Target, a bacterial pyrimidine/purine nucleoside phosphorylase: MAFPEKLTSVAIKVAANVYFDGAVVSRSVELPDGAKKTLGFMQRGQYEFNTRQAELMDIVSGSVEVMIPGADGPIRAVGGESFHVPADVEFAITVNEPTDYVCSFLPD

Starting antibody Fv: VH: EVKLVESGGDLVKPGGSLKLSCAASGFTVSKNKMSWVRQTPDKRLEWVATISQDGDQTYYPDSVKGRFTISRDNAKNTLYLQIDSLKSEDTAIYFCARLSLLEDKDYWGQGTSVTVSS VL: DIVMTQSPATLSVTPGDRVSLSCRASQTIYFFVHWYQQKSHESPRLLIKFRSQLESGIPSRFSGSGSGSDFTLSINSVEPEDVGVYYCQNLVRTPRTFGGGTKLEIK

Here is the predicted structure of the unmutated complex.
């Protein structure tokens, strides 16, 4: 299954979400059905995050290695691949090259 | 060489307050996830606070939430733990630690002793 | 919170014995468990990360195994220097709870 090239009819929050002194930046969007996503970009680096909701991470382009609960070990994702992160966990991500992604927040 | 040195532990009465300090060298506190872990007299280890790598999130267990505050001073490369409304059960050695999923090694300080007694 | 239960509380052994220390989590933590050693008057030292990865500088007589919620730290041939308390720790979610510890001592 391919990513959609476009999201249409979305509300976009004008202010960016800025993390790690600008190394990770995203914009929040809301779809017509109320679903929320962030469209983000990560520079090469190593980051630790916490989740509140479960997340689907769709990698548009780039390369990451991820330490997340539920996998049998570290996983690698490149453009066109995705991974899930459970709610209420810590996870670590190593970004091997500038990486473009879509994060979808999954309902309970 | 990574080094963590805690200070500020003392003997205090229940209901009192202390501010613990952790001076770091060999790395930058403001770019790392940092934690406080305590060891009670019965040798149990309890995580008590974490500040995220980005510094915008803090985490505490329910046993100390609302009473303990982790913070850092980037200019001094120093991590802090403010501990308020102290109870006898808070008696412990308090360790500053760099505990990270991203690191090959953990780093622990030597600890500072807090005793809460009438 | 995830409860980490260690057994036995104390293990008395003779040098050269093969020993196993048990750690059980109250829910699955997959392979997200660390093992620490704490010798008298020292800070804890990481031995095993992520169930089975031996930390740099740790003797090969130490190993970790298990899955899901049941984990084991093994010492193939105990040496006198291995005396101390051993802790497991959950890494799946905050709070990153520790087990109560197993004290290893020489008879």
């Amino acid at each position: 299954m391919a990513f959609p090239e476009k999201l249409t009819s979305v509300a976009i929050k004008v202010a960016a979400n800025v993390y790690f002194d600008g190394a990770v930046v995203s914009r929040s969007v809301e779809l017509p059905d109320g679903a929320k996503k962030t469209l983000g970009f990560m520079q090469r680096g190593q980051y630790e995050f916490n989740t509140r909701q479960a997340e689907l991470m769709d990698i548009v382009s780039g390369s990451v290695e991820v330490m997340i609960p539920g996998a049998d070990g570290p996983i690698r994702a490149v453009g066109g691949e995705s991974f899930h992160v459970p709610a209420d966990v810590e996870f670590a991500i190593t970004v091997n090259e500038p990486t473009d992604y879509v994060c979808s927040f999954l309902p309970d | 060489e990574v080094k963590l040195v805690e200070s500020g532990g003392d003997l205090v009465k229940p209901g009192g307050s202390l501010k613990l300090s952790c001076a770091a060298s060999g790395f930058t506190v403001s770019k790392n996830k940092m934690s406080w872990v305590r060891q009670t007299p019965d040798k149990r280890l309890e995580w008590v606070a974490t500040i995220s790598q980005d510094g915008d999130q803090t985490y505490y267990p329910d046993s100390v939430k609302g009473r303990f505050t982790i913070s850092r001073d980037n200019a001094k490369n120093t991590l802090y733990l403010q501990i308020d409304s102290l109870k006898s059960e808070d008696t412990a050695i308090y360790f500053c630690a760099r505990l990270s999923l991203l690191e090959d090694k953990d780093y622990w300080g030597q600890g500072t002793s807090v005793t809460v007694s009438s | 919170d995830i409860v980490m239960t260690q057994s036995p509380a104390t293990l008395s052994v003779t040098p050269g014995d093969r020993v196993s220390l048990s750690c059980r989590a109250s829910q699955t933590i997959y392979f997200f468990v660390h093992w620490y050693q704490q010798k008298s008057h020292e800070s804890p030292r990481l031995l095993i990360k992520f169930r089975s990865q031996l930390e740099s500088g740790i003797p090969s007589r130490f190993s970790g195994s298990g899955s899901g919620s049941d984990f084991t730290l093994s010492i193939n041939s105990v040496e006198p220097e291995d005396v101390g308390v051993y802790y497991c720790q959950n890494l799946v979610r905050t709070p990153r709870t520790f087990g109560g510890g197993t004290k290893l001592e020489i008879k």

The site spans the target's strand residues Gln46 to Asn50 and Glu90 to Ala92, with loops around Phe20 and Pro69. The heavy chain covers Phe20 and the Glu48 strand, the light chain covers the Pro69 loop, and both reach Glu90. Antibody residues are labelled heavy or light and numbered sequentially along each chain. Each round mutates the parent, the best design so far. All structures and outcomes are computed, and none has been confirmed by experiment.

## Round 1: light 93

After light Arg93→Glu, the predicted affinity for the target is lower. The CDR-L3 arginine only grazes target Asp88 and Val89, yet the variant cannot be placed reliably. Repulsion between the new carboxylate and Asp88 is a plausible cause.

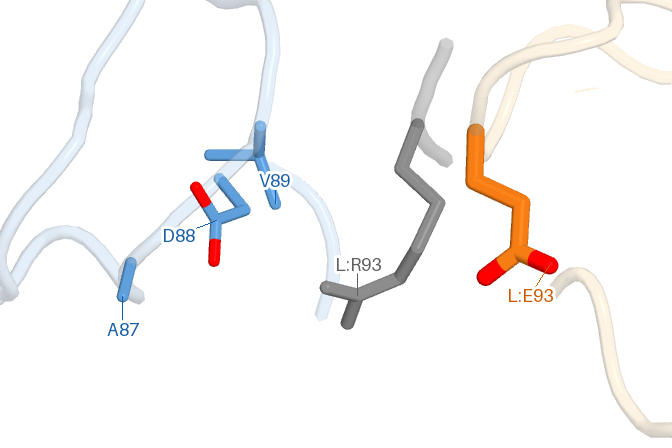
Light Arg93→Glu near target Asp88 and Val89, with the old side chain gray, the new one orange and target residues blue. Dashes in these pictures mark polar contacts in a single prediction; the description keeps to bonds found in a majority of the models.

## Round 2: heavy 54 and 101

Should heavy Asp54→Phe/Leu101→His be made, recognition of the target is expected to deteriorate. Asp54 in CDR-H2 hydrogen-bonds to the backbone of target Phe20, which phenylalanine's side chain cannot do. Leu101 in CDR-H3 lies against target Glu48, Glu90, Phe91 and Ala92, where a polar ring may fit poorly. The variant's pose is uncertain, and either mutation could be responsible.

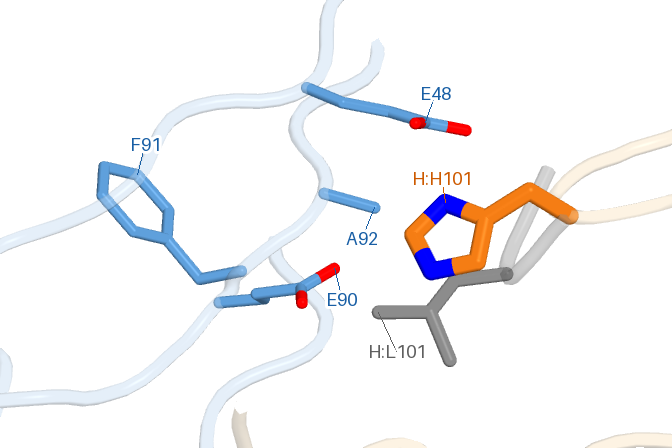
Heavy Leu101→His with target Glu48, Glu90, Phe91 and Ala92.

## Round 3: heavy 54 and 59, light 32

For the heavy Asp54→Glu/Tyr59→His and light Phe32→Tyr variant, we'd expect binding to be weaker than the parent's. The mutations lengthen the acid at target Phe20, shrink the ring at target Asn50 and add a hydroxyl beside the nonpolar target Ile68 and Pro69. No dependable pose emerges to separate their effects.

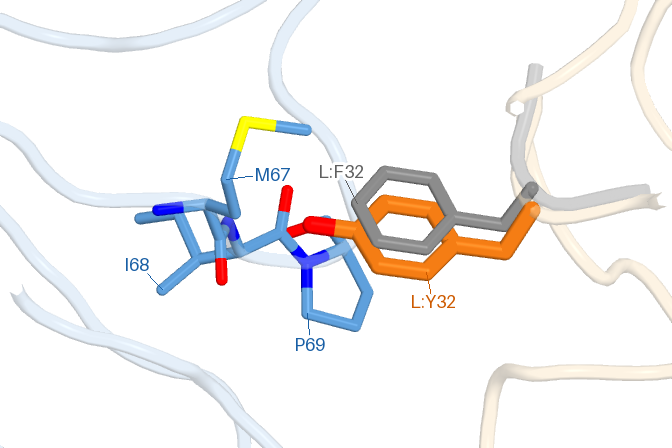
Light Phe32→Tyr with target Met67, Ile68 and Pro69.

## Round 4: light 30

Computed for light Tyr30→Phe: essentially unaltered binding to the target. Both rings rest on target Pro69 and Gly70 from CDR-L1, so the hydroxyl appears dispensable. The parent is retained.

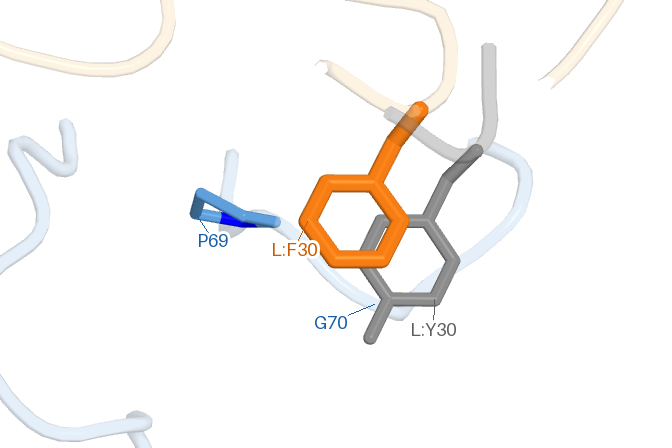
Light Tyr30→Phe with target Pro69 and Gly70.

## Round 5: heavy 100 and 102

The heavy Ser100→Glu/Leu102→Phe change seems to do little to predicted binding. Glu100 gives up the serine's hydrogen bond to target Glu48 and only brushes that residue. Phe102 keeps the leucine's contacts with target Gln46 and Ala92 but trades Tyr47 and Glu48 for Ile93. Both mutations may be tolerated, or their effects may cancel. Neither is kept.

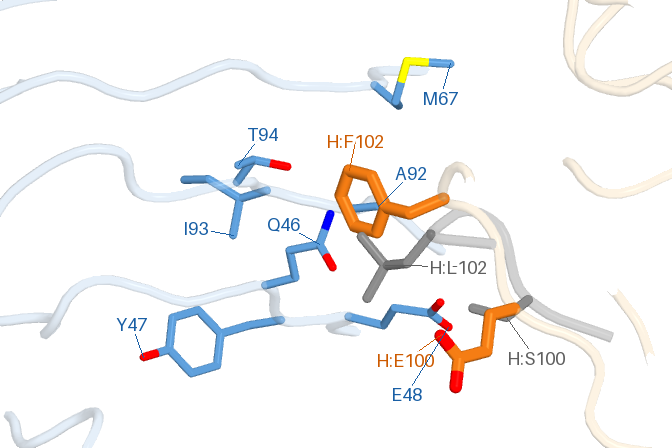
Heavy Ser100→Glu/Leu102→Phe with target Gln46, Tyr47, Glu48, Ala92 and Ile93.

## Round 6: heavy 56 and 101

After heavy Asp56→Pro/Leu101→Ala, the modelled affinity is lower, and the binding geometry is unresolved. Asp56 has only marginal contact with target Tyr19, although proline could distort CDR-H2. Alanine removes most of the side chain lying between target Glu48 and Phe91. Both unfavorable Leu101 variants carry a second mutation, so the leucine's importance remains an inference.

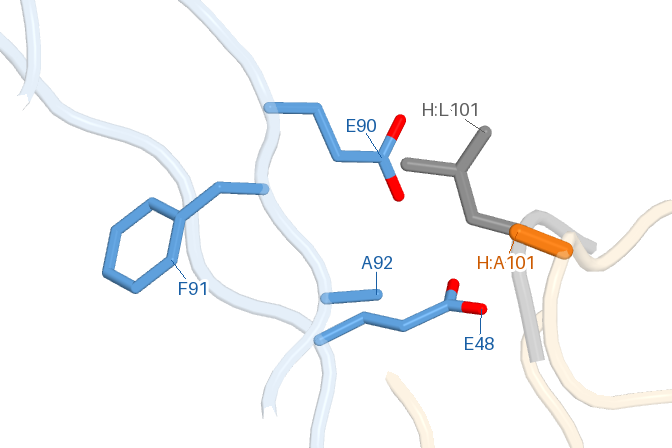
Heavy Leu101→Ala with target Glu48, Glu90, Phe91 and Ala92.

## Round 7: heavy 59

Should heavy Tyr59→Phe be made, recognition is predicted to continue much as before. The hydrogen bond to target Asn50 disappears while the ring stays against that residue, suggesting that the bond adds little. Tyrosine stays in the parent.

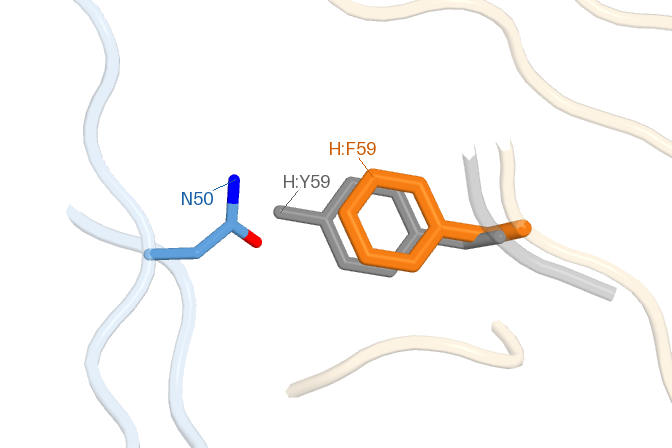
Heavy Tyr59→Phe with target Asn50.

## Round 8: heavy 102, light 92 and 94

For the heavy Leu102→Ala and light Val92→Pro/Thr94→Gln variant, we'd expect weaker binding than the parent's. Alanine shortens a side chain that covers target Gln46 to Glu48 and Ala92. In CDR-L3, proline constrains the backbone where valine meets target Pro69, and glutamine replaces a threonine hydrogen-bonded to target Glu90. The model gives no trustworthy complex, leaving the cause open.

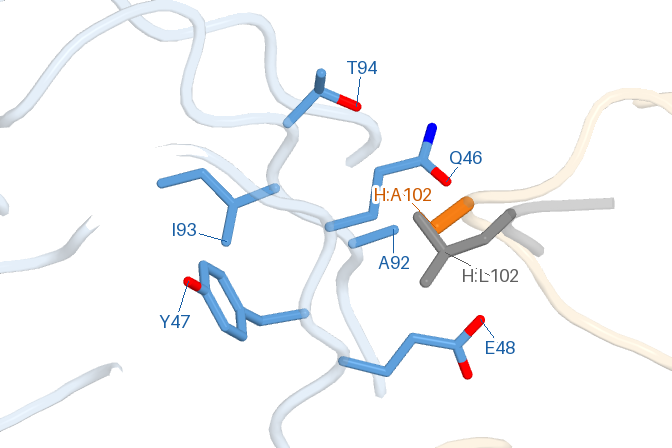
Heavy Leu102→Ala with target Gln46, Tyr47, Glu48 and Ala92.

## Round 9: heavy 53, light 93

Computed for heavy Gln53→Asp and light Arg93→His: weaker binding, with an ill-defined pose. Gln53 touches target Phe20 and hydrogen-bonds to the backbone of Gln46 and Glu48, whereas aspartate is shorter and lacks a side-chain donor. Histidine largely removes the positive charge near target Asp88. Both mutations make the antibody more negative, which may suit this acidic site poorly.

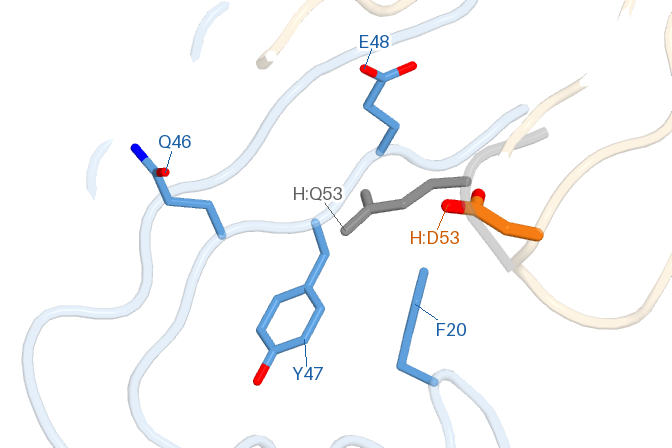
Heavy Gln53→Asp with target Phe20, Gln46 and Glu48.

## Round 10: light 30 and 92

The light Tyr30→Gln/Val92→Phe change seems to help predicted binding greatly, and the variant becomes the parent. Gln30 leaves target Pro69, stays against Gly70 and hydrogen-bonds to the backbone of Gly70 and Ala71. Phe92 covers both Pro69 and Gly70, where valine reaches only Pro69. The loop thus keeps an aromatic partner and gains a polar one, though neither mutation is tested alone.

The wider interface also shifts. Heavy Thr58 and Tyr59 engage target Arg52, and light Thr94 forms a backbone hydrogen bond with target Asp88. Heavy Gln53 loses its bonds to the target backbone, and heavy Leu101 leaves target Ala92.

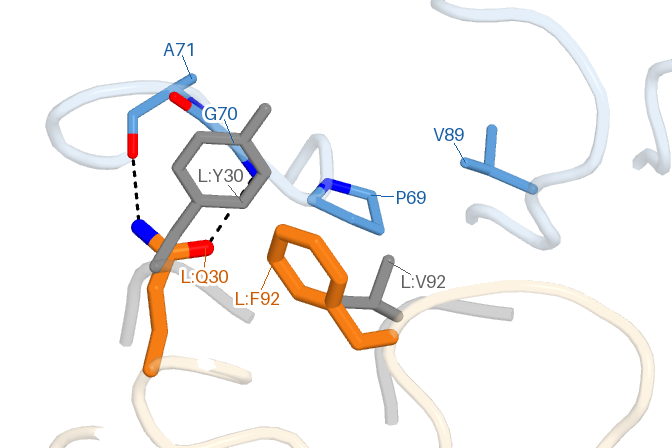
Light Tyr30→Gln/Val92→Phe with target Pro69, Gly70 and Ala71.

## Round 11: light 94

After light Thr94→Leu, the predicted affinity is higher, and the mutation is carried forward. The backbone-to-backbone hydrogen bond with target Asp88 survives, while the threonine hydroxyl's bond to that backbone is lost. Leucine instead lies along target Asp88, Val89 and Glu90. Its broader nonpolar contact probably outweighs the lost bond, since even acidic residues offer carbon surface to cover.

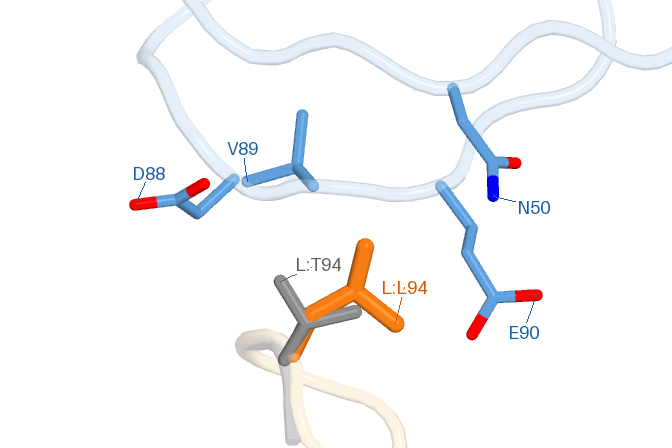
Light Thr94→Leu with target Asp88, Val89 and Glu90.

## Round 12: heavy 53 and 55, light 33

Should heavy Gln53→Arg/Gly55→Leu and light Val33→Leu be made, recognition is expected to stay about the same. Arg53 remains against target Phe20 and adds a salt bridge to Asp21. Leu55 reaches target Asn17 and Tyr19, and heavy Asp54 bonds to the Phe20 backbone. Light 33 has no persistent target contact in either form.

Losses elsewhere may offset these gains: heavy Lys33 releases target Asn50, and heavy Leu101 and Leu102 each lose an interaction with target Glu48. The parent is unchanged.

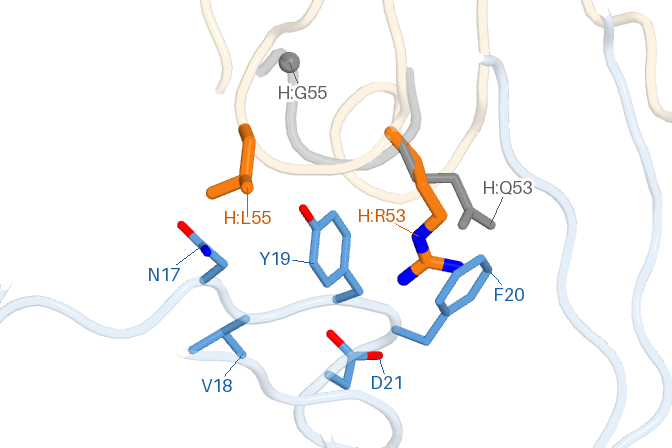
Heavy Gln53→Arg/Gly55→Leu with target Asn17, Tyr19, Phe20 and Asp21.

## Round 13: heavy 55

For the heavy Gly55→Leu variant, we'd expect binding on par with the parent's. Leucine again meets target Asn17 and Tyr19, where glycine makes no steady contact. Heavy Gln53 and Asp54 gain bonds to the target backbone at Glu48 and Phe20, respectively, while heavy Leu102 loses its backbone bond to Glu48. The extra contact brings no evident net benefit, and glycine stays.

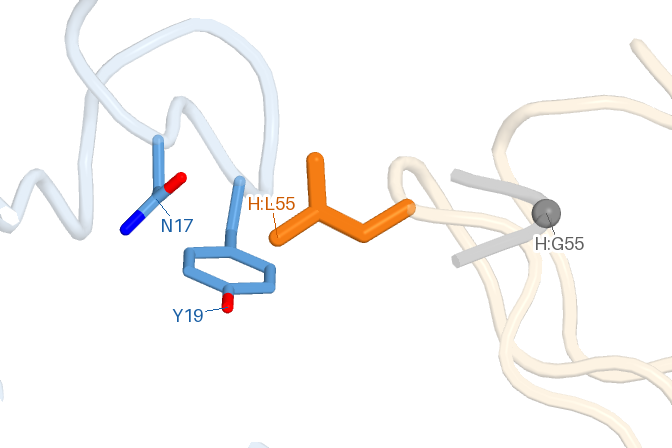
Heavy Gly55→Leu with target Asn17 and Tyr19, the old binder overlaid on the new pose.

## Round 14: heavy 57, light 32 and 93

Computed for heavy Gln57→Asp and light Phe32→Trp/Arg93→Lys: tighter binding to the target. All three enter the parent. Trp32 adds target Ile68 to the phenylalanine's contacts with Met67 and Pro69, although light Phe31 loses Met67. Lys93 keeps a positive charge but only skims target Asp88, where arginine lies against Asp88 and Val89. Heavy 57 stays at the fringe of target Arg52. The larger ring on a nonpolar patch is a plausible source of the gain, but no variant isolates it.

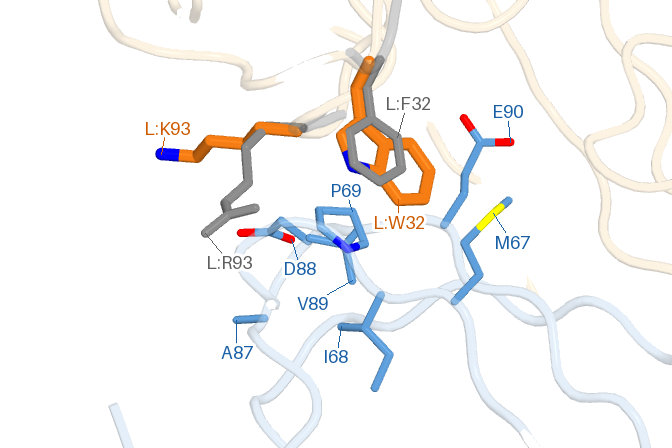
Light Phe32→Trp/Arg93→Lys with target Met67, Ile68, Pro69, Asp88 and Val89.

## Round 15: heavy 52

The heavy Ser52→Asp change seems to make little difference to predicted binding and is not kept. This CDR-H2 serine has no lasting target contact, and aspartate just reaches target Asn50. Elsewhere, heavy Leu102 loses contact with target Ala92.

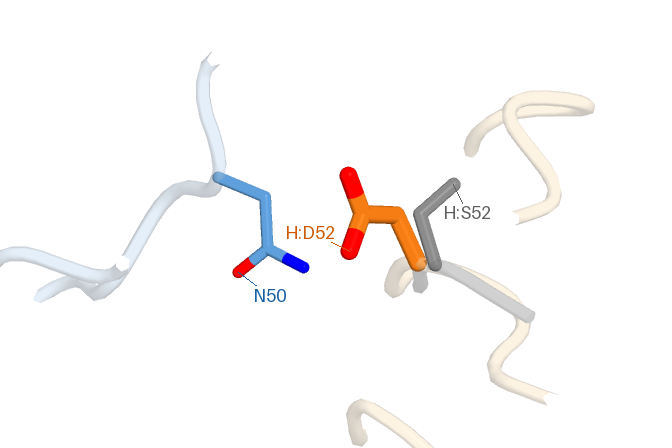
Heavy Ser52→Asp with target Asn50.

## Round 16: heavy 52 and 106, light 95

After heavy Ser52→Asp/Asp106→Glu and light Pro95→Gln, the predicted affinity is far lower, and no credible pose is found. None of the original residues touches the target consistently, so contacts do not explain the drop. Ser52→Asp alone is about neutral, which implicates the other mutations or the combination. They may disturb the shape of CDR-H3 or CDR-L3, where Pro95 sits between the contact residues Leu94 and Arg96.

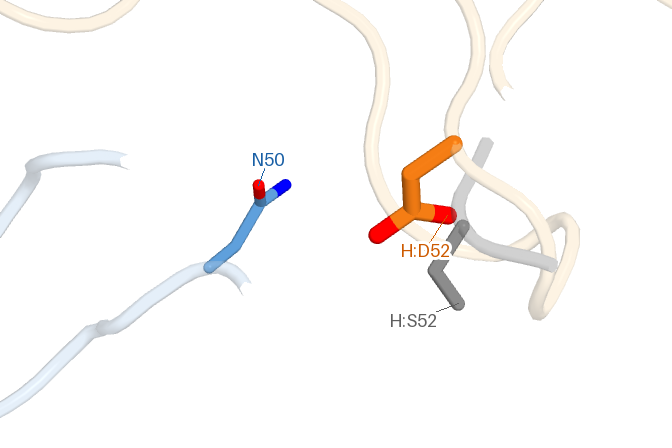
Heavy Ser52→Asp with target Asn50.

## What the predictions favor

The best design is the round 14 variant, carrying heavy Gln57→Asp and light Tyr30→Gln/Phe32→Trp/Val92→Phe/Arg93→Lys/Thr94→Leu. Its interface is confidently modelled, and its predicted binding is far stronger than the starting antibody's.

Final sequence: VH: EVKLVESGGDLVKPGGSLKLSCAASGFTVSKNKMSWVRQTPDKRLEWVATISQDGDDTYYPDSVKGRFTISRDNAKNTLYLQIDSLKSEDTAIYFCARLSLLEDKDYWGQGTSVTVSS VL: DIVMTQSPATLSVTPGDRVSLSCRASQTIQFWVHWYQQKSHESPRLLIKFRSQLESGIPSRFSGSGSGSDFTLSINSVEPEDVGVYYCQNLFKLPRTFGGGTKLEIK

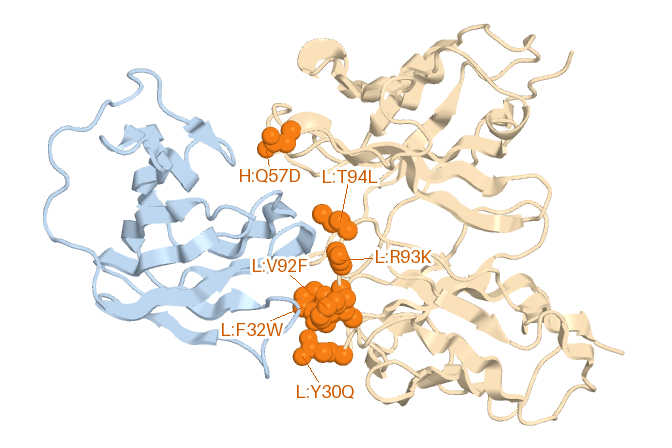
The final complex, with the target pale blue, the binder pale orange and side chains that differ from the start shown as orange spheres.

The predictions favor positive charges facing the target's acids: heavy Lys33 at Glu48 and Glu90, light Arg96 at Glu90, heavy Lys31 at Asp21, and a basic residue at light 93 near Asp88. Nonpolar side chains at heavy 101 and 102 cover the adjoining strands, and an aromatic ring at heavy 59 meets target Asn50.

The modelled gains centre on the light chain. The target's Met67 to Ala71 segment favors large aromatics at light 32 and 92, combined with glutamine at light 30 to bond to its backbone. Target Asp88 to Glu90 favors leucine over threonine at light 94, the only gain traced to a single mutation.

Added bulk at heavy 55 offers no predicted advantage, and an acid at light 93 is disfavored. On the less certain evidence of combined mutations, the predictions also argue against shrinking heavy Leu101 or Leu102, placing an acid at heavy 53, and altering residues that may support the loops, such as light Pro95 and heavy Asp106.